Side-chain substitutions in a minibinder against a VOC domain-containing protein

The target was a VOC domain-containing protein with the sequence: MKLNAIHHVAIIVSDYHLSKDFYVNKLGFEIIRENYRPDKHDYKLDLSCGRIELEIFGKVTSDPNYQAPPKRVSEPEFKSEACGLRHLAFRVTNIESYVDDLKSLGIPVEPIRHDDYTGEKMTFFFDPDGLPLELHE

The starting minibinder had the sequence: TYAERLAEQRARLSPEARADLDRRAEELKGIPDEEARALRLHEFAEELGKKYPGVSAEVIQNQLLAQVDN

In silico complex, binder last:
Amino acid sequence: MKLNAIHHVAIIVSDYHLSKDFYVNKLGFEIIRENYRPDKHDYKLDLSCGRIELEIFGKVTSDPNYQAPPKRVSEPEFKSEACGLRHLAFRVTNIESYVDDLKSLGIPVEPIRHDDYTGEKMTFFFDPDGLPLELHE
Amino acid sequence: TYAERLAEQRARLSPEARADLDRRAEELKGIPDEEARALRLHEFAEELGKKYPGVSAEVIQNQLLAQVDN
Repeated sequence: MKLNAIHHVAIIVSDYHLSKDFYVNKLGFEIIRENYRPDKHDYKLDLSCGRIELEIFGKVTSDPNYQAPPKRVSEPEFKSEACGLRHLAFRVTNIESYVDDLKSLGIPVEPIRHDDYTGEKMTFFFDPDGLPLELHE
Repeated sequence: TYAERLAEQRARLSPEARADLDRRAEELKGIPDEEARALRLHEFAEELGKKYPGVSAEVIQNQLLAQVDN
């Protein structure tokens, strides 16, 4: 069996409107479609990302006992990681331009470093829930 | 852009469908609870998608979300 390509990546967010603003208005992702799903009690936002989609799911509920899923732990003293998706990496050209844009938006971004294996420039920033987002030349 | 696609989809609606959509959007703005509003919005999208030929419930939902959310 040989899978052809990644079709999309789906993420769960704790605050739908905050994350929609972050990905759409700050990062500039283009919306493909946006829907409320009553059987899931959530919004589903589908964003264009090159040849794939980024899907964002955010629960909306009036239940006072509801707790949003835990945020990602991004602090360096954390010695163990949960199994699963580690981060999302985005291909860019001219990474310094993207870093300048992130800074102008008030989004903290790590210093540019080089990939240990390819030498290509890379860095990290984080979404509102602490999901690591990588820029990689 | 998404805004351009929303405008094109709206332009393809009949004048009757646009008026009905706009009335439904105004009604939704009067619902303060977000979950209740989102559920009602989905119900309206299903109703209008059945009522007006050539328009899917998904297209109507996208239109309503865009008007109500911002």

All structures and all verdicts on binding came from computation, not from measurement.

The first variant made the substitution H42->S in the binder's third helix, where the histidine had rested against target P38. With serine installed, the design was predicted to be an equivalent binder, and the starting sequence remained the baseline. Serine still touched the proline, while binder L39 gained contact with target Y36 and P38, suggesting that the imidazole ring was dispensable.

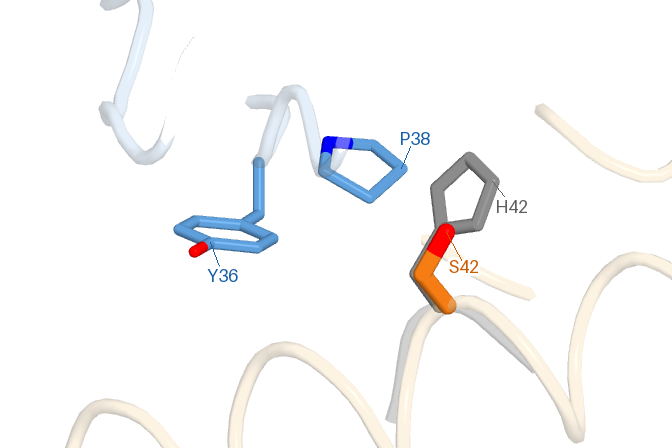
H42->S near target Y36 and P38, with the old side chain in gray, the new one in orange and target residues in blue. These views use one predicted model apiece and draw its polar contacts as dashes; the description keeps to bonds found in a majority of the models.

Binder N62, in the fourth helix, had formed a hydrogen bond to the backbone of target E34. The substitution N62->V destabilized the modelled complex and was dropped. Valine only grazed that residue, and binder R5 and Q61 each lost a bond to the target backbone. A short, branched hydrocarbon probably suited this polar strand poorly.

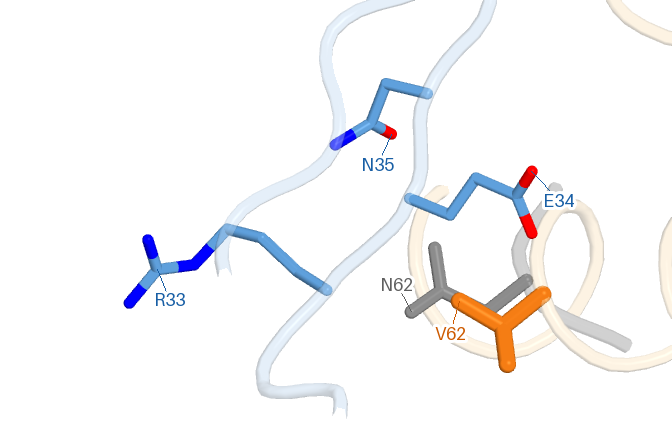
N62->V beside target R33, E34 and N35.

Y2->L altered the first helix, where the tyrosine had lain against target I31 and I32 and bonded through its own backbone to target E30. Predicted engagement of the target waned, and tyrosine was kept. Leucine retained only the contact with I31. Although hydrophobic, it apparently could not cover the surface spanned by a broad aromatic ring.

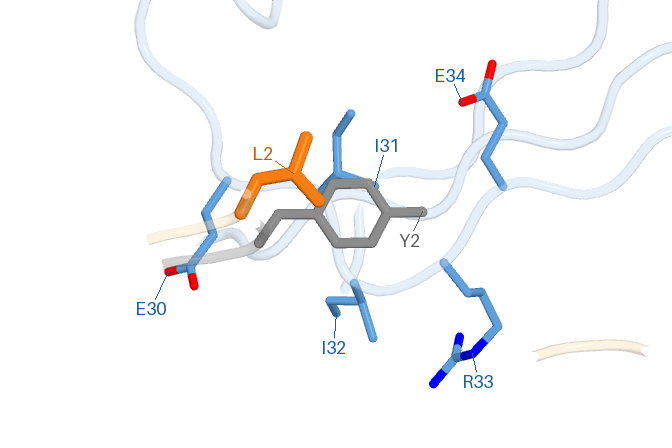
Y2->L alongside target residues E30 to E34.

Binder D69, near the end of the fourth helix, had sat close to the like charge of target E34. With D69->N installed, the design was predicted to be a superior binder and became the baseline. Asparagine packed against target H17 and formed a hydrogen bond to target Y43. Exchanging a carboxylate for an amide of similar size likely relieved repulsion while adding a donor, outweighing the loss of the bonds from binder Q61 and N62 to the target backbone.

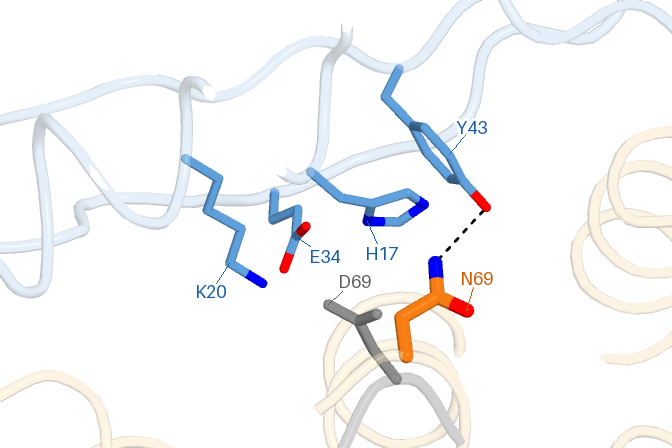
D69->N among target H17, K20, E34 and Y43.

The next variant combined D33->E and H42->N. Binder D33, in a loop, had been hydrogen bonded to target S62, and H42 had touched target P38. The pair strongly destabilized the predicted complex and was discarded. Asparagine kept the proline contact and bonded to the backbone of target Y36, but the longer glutamate scarcely met S62. The lost loop bond may have mattered, although neither substitution was tested alone.

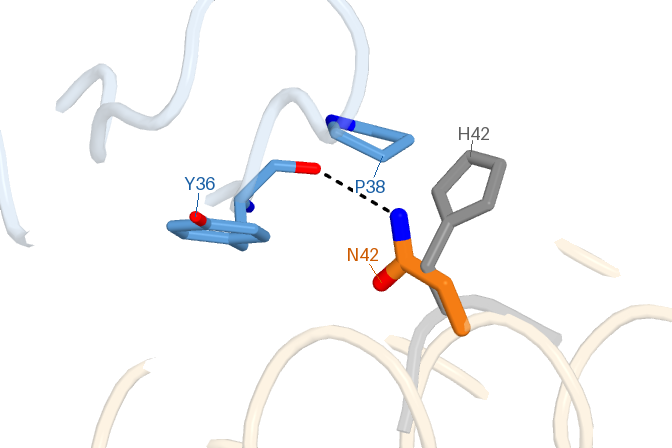
H42->N near target Y36 and P38.

H42->S was then tried on the baseline containing N69, again replacing the histidine that lay on target P38. Computed engagement persisted essentially unchanged, and the baseline stood. Serine held the proline contact, and binder L39 again reached target Y36 and P38. Binder Q61 traded a bond to target N35 for one to the Y36 backbone, while binder Y2 lost its bond to target E30. Gains and losses seemed to cancel.

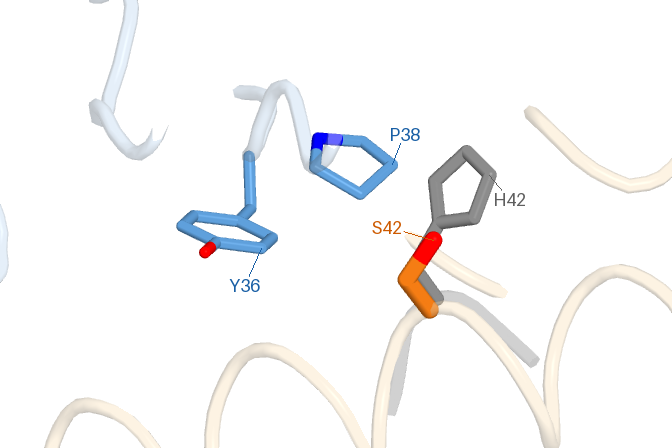
H42->S with target Y36 and P38.

Y2->V replaced the tyrosine covering target I31 and I32 with a small, branched residue. The design was predicted to be a far inferior binder and was rejected. No reliable bound arrangement emerged, so its contacts could not be interpreted. Taken with the leucine variant, the result suggested that this position needed a large side chain.

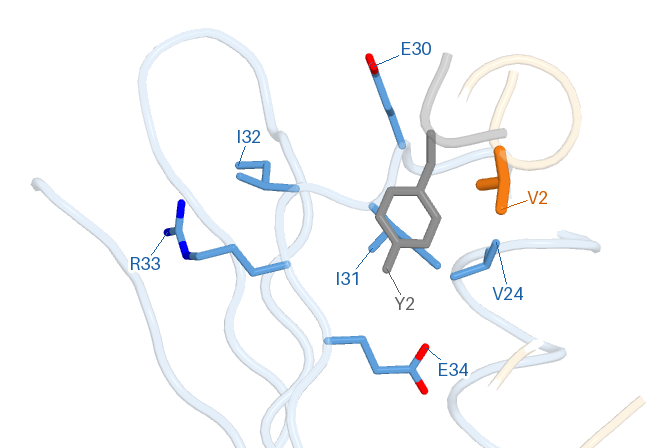
Y2->V with target V24 and residues E30 to E34.

Binder Q61, in the fourth helix, had both touched target N35 and formed a hydrogen bond with it. Q61->H destabilized the computed complex, so glutamine stayed. Histidine packed against target N35 and Y36 and bonded to the Y36 backbone, but lacked the bond to N35. A flexible amide may have fitted better than a rigid ring, though the contacts alone did not clearly explain the decline.

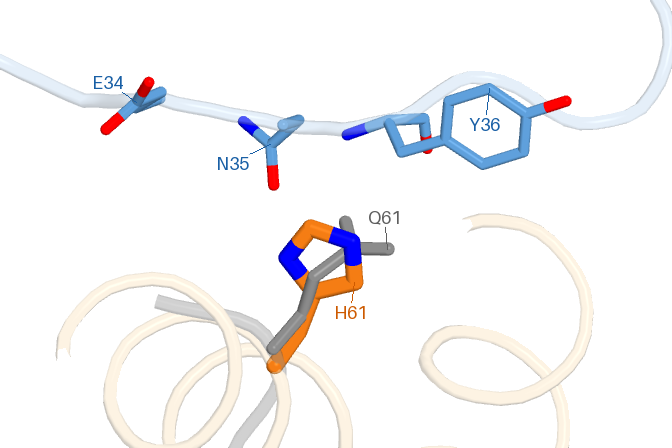
Q61->H beside target E34, N35 and Y36.

E35->Y and A38->V were made together in the third helix. Binder E35 had bonded to target H41 and to both the side chain and backbone of target S62, while lying against V60 and T61. Binder A38 had touched target Y36 and Y43. Predicted engagement waned sharply, and neither substitution was retained. Tyrosine kept bonds to H41 and S62 but packed on target D63 and P64 instead, and valine touched only Y36. Either the displaced packing or the poor fit of a beta-branched residue in a helix could have contributed.

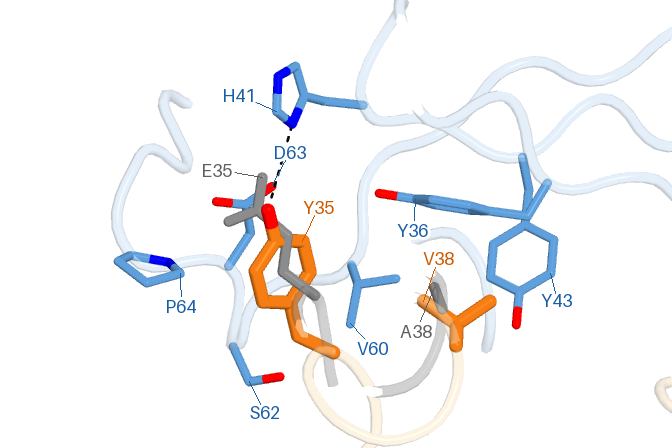
E35->Y and A38->V among target Y36, H41, Y43, V60, S62, D63 and P64.

Binder R5, in the first helix, had formed a salt bridge with target E30 and hydrogen bonds to the backbone of target I31 and I32. With R5->V installed, the design was predicted to be an inferior binder and was set aside. Valine made no lasting contact, and binder Y2 lost its bond to E30. Arginine's reach and its several donors probably suited the exposed backbone carbonyls there.

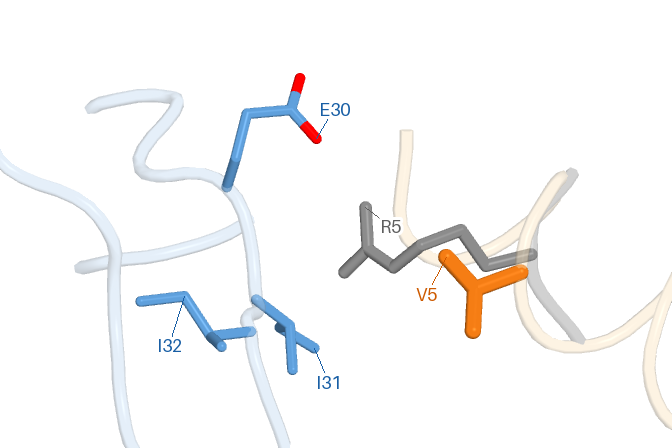
R5->V opposite target E30, I31 and I32.

N62->Q lengthened a binder side chain that, in this baseline, only brushed target E34 and N35. The substitution stabilized the modelled complex and was carried forward. Glutamine packed against target R33, binder Q61 regained its bond to the target Y36 backbone, and binder N70 bonded to target K20. The extra methylene plausibly let the side chain reach the strand while preserving its neutral amide.

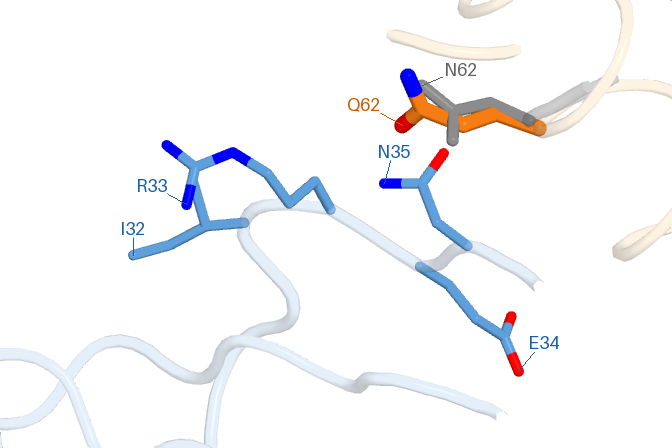
N62->Q alongside target I32, R33, E34 and N35.

Another variant paired E35->R with Q62->G. Binder E35 had been bonded to target H41 and S62 and packed on V60 and T61, while binder Q62 had rested on target R33. Computed engagement waned, and the baseline was retained. Arginine touched H41 and V60 without the glutamate's hydrogen bonds, and glycine made almost no contact. Both the charge reversal and the removal of a side chain from a helix were plausible causes.

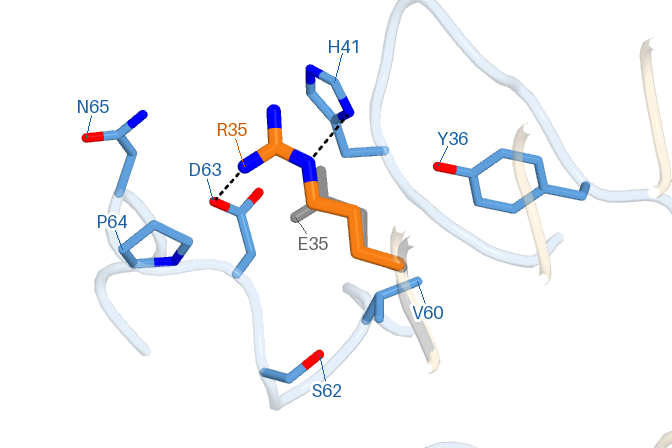
E35->R near target Y36, H41, V60 and S62.

Binder G49, in the third helix, had made no sustained contact with the target. With G49->A installed, the design was predicted to be an equivalent binder, and glycine was left in place. Alanine also stayed clear of the target, and the bond from binder N70 to target K20 disappeared. Alanine generally favors helices, but that brought no evident benefit here.

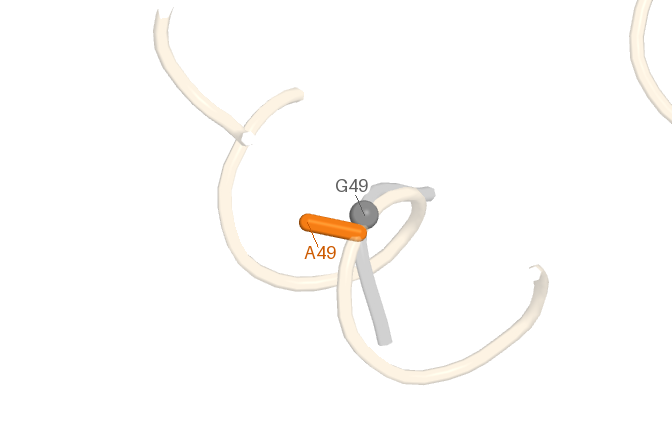
G49->A, with no target residue close enough to be drawn.

L65->T changed a leucine in the fourth helix that had packed against target E34, N35 and Y43. It greatly destabilized the predicted complex and was dropped. Threonine reached only E34, and nearby binder A38 lost contact with target Y43. The shorter, more polar residue likely left a gap where leucine had filled the space between the binder helix and the target strands.

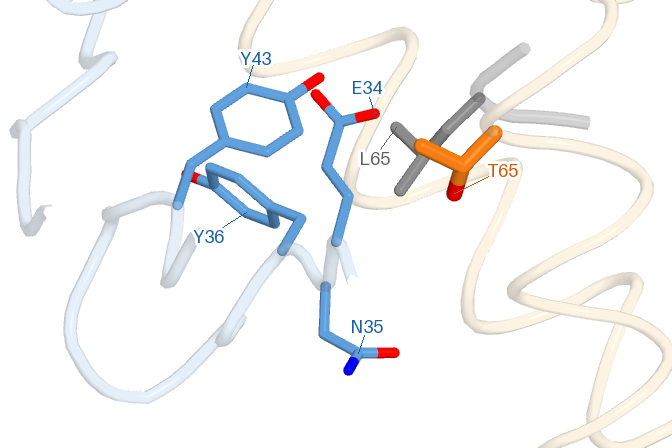
L65->T facing target E34, N35, Y36 and Y43.

A38->L and H42->S were combined in the third helix, where the alanine had touched target Y36 and Y43 and the histidine target P38. Predicted engagement intensified, and the variant became the baseline. Leucine kept both tyrosines and also reached target V60, while serine and binder L39 lay against P38. Binder Y2 gained contact with target R33 and a bond to the target E34 backbone, though its bond to E30 was lost. Since H42->S had twice been neutral, fuller hydrophobic packing at position 38 was a reasonable explanation, but the leucine was never tested alone.

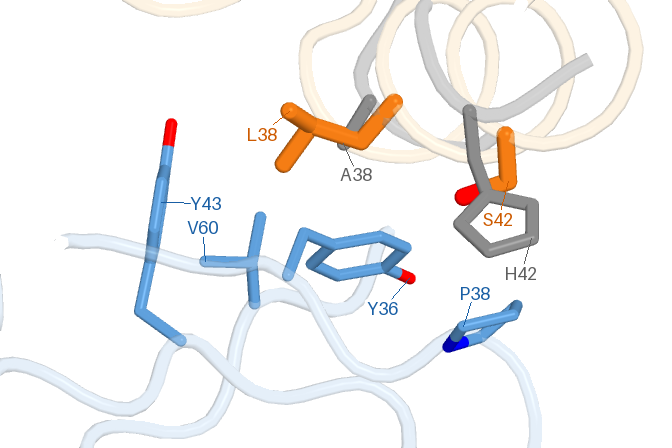
A38->L and H42->S with target Y36, P38, Y43 and V60.

The following variant carried L38->E and E58->L. Binder L38 had nestled among target Y36, Y43 and V60, whereas binder E58, in the fourth helix, had only skimmed target R33 and N35. The design was predicted to be a far inferior binder and was discarded. The new glutamate touched both tyrosines and bonded to Y43 but lost V60, and binder N69 lost its own bond to Y43. L58 hardly met the target. Placing a charge in a hydrophobic patch may have been costly, as may removing one near R33.

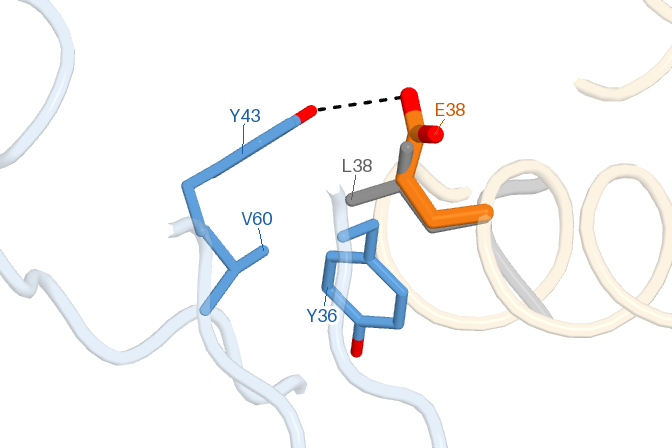
L38->E among target Y36, Y43 and V60.

L39->K and Q62->N replaced a binder leucine that had touched target P38 and a binder glutamine that was now hydrogen bonded to target N35. Together they severely destabilized the modelled complex, and both were rejected. Lysine merely brushed target Y36, asparagine fell short of bonding to N35, and binder Q61 lost its bond to N35 as well. This fitted the earlier preference for the longer amide, although the lysine's share could not be separated.

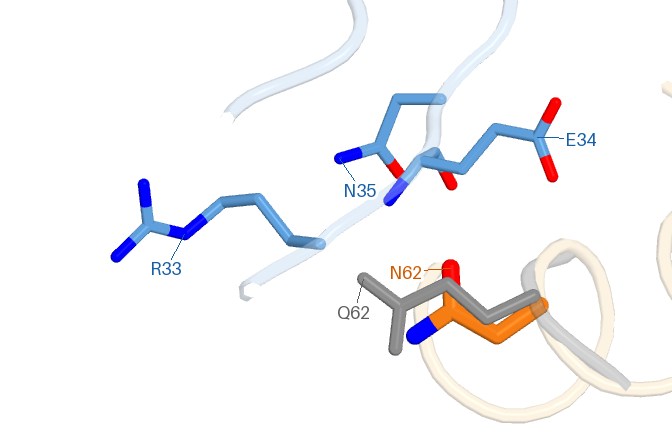
Q62->N beside target R33, E34 and N35.

Y2->L was revisited in a baseline where the tyrosine lay along target I31, I32, R33 and E34 and bonded to the backbone of the last. Computed engagement waned steeply, and tyrosine was again kept. Leucine touched only I31. The penalty exceeded that of the earlier leucine variant, probably because the tyrosine now had more contacts to lose.

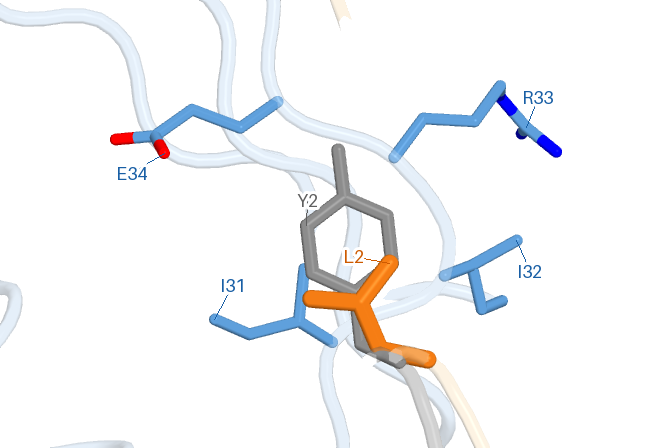
Y2->L alongside target residues I31 to E34.

D33->N and Q62->E exchanged acid and amide at two binder positions, which had been hydrogen bonded to target S62 and N35 respectively. With both installed, the design was predicted to be a far inferior binder and was not adopted. Asparagine preserved the bond to S62, but glutamate only grazed target R33, E34 and N35, and binder Y2, R5 and Q61 each lost a hydrogen bond. A new negative charge near target E34 may have been unfavorable, though the two substitutions were not separated.

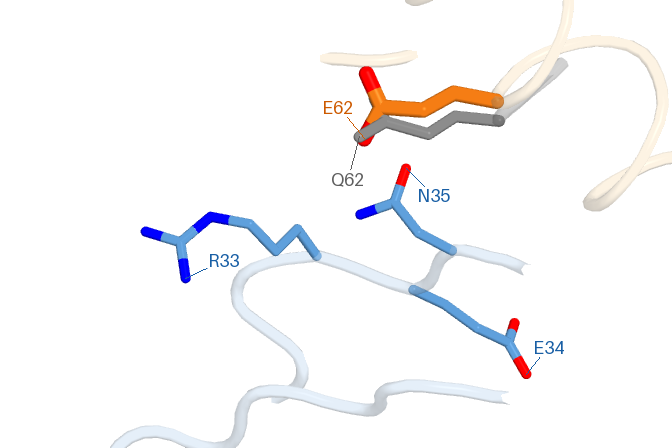
Q62->E beside target R33, E34 and N35.

The best design overall carried A38->L, H42->S, N62->Q and D69->N. It was predicted to bind far better than the starting design, and its interface was modelled with confidence. Its sequence was: TYAERLAEQRARLSPEARADLDRRAEELKGIPDEEARLLRLSEFAEELGKKYPGVSAEVIQQQLLAQVNN

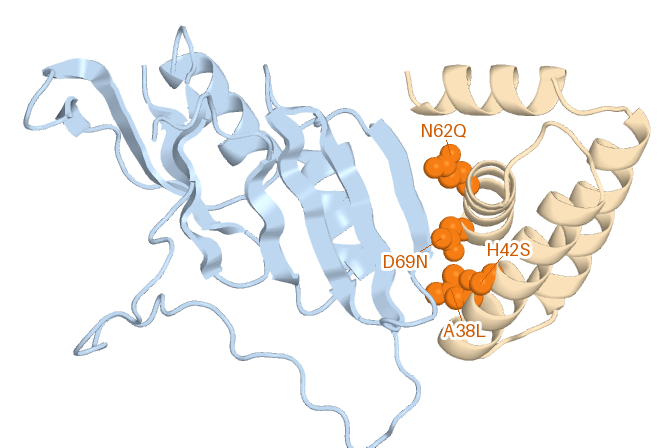
The whole final complex, with the target in pale blue, the binder in pale orange and the side chains that differ from the start as orange spheres.

Along target I31 to E34, the predictions favored a large aromatic residue at binder position 2 and a long hydrogen-bond donor, arginine, at position 5. Beside target N35 and Y36 they favored glutamines at binder positions 61 and 62, with leucine at 65 for packing and a neutral amide at 69 to bond with target Y43. Leucine at binder position 38 covered the patch formed by target Y36, Y43 and V60, while binder L39 and a tolerant position 42 met target P38.

The best design also kept three acidic binder residues: D33 bonded to target S62, E34 to target H17 and Y43, and E35 to target H41 and the S62 backbone. Their individual worth was less certain, because E34 was never varied and the others changed only in pairs. The predictions argued against shrinking the side chains at binder positions 2, 5 and 65, against valine at 62 or histidine at 61, and against negative charge close to target E34. More tentatively, they disfavored charged residues in place of the leucines at binder positions 38 and 39.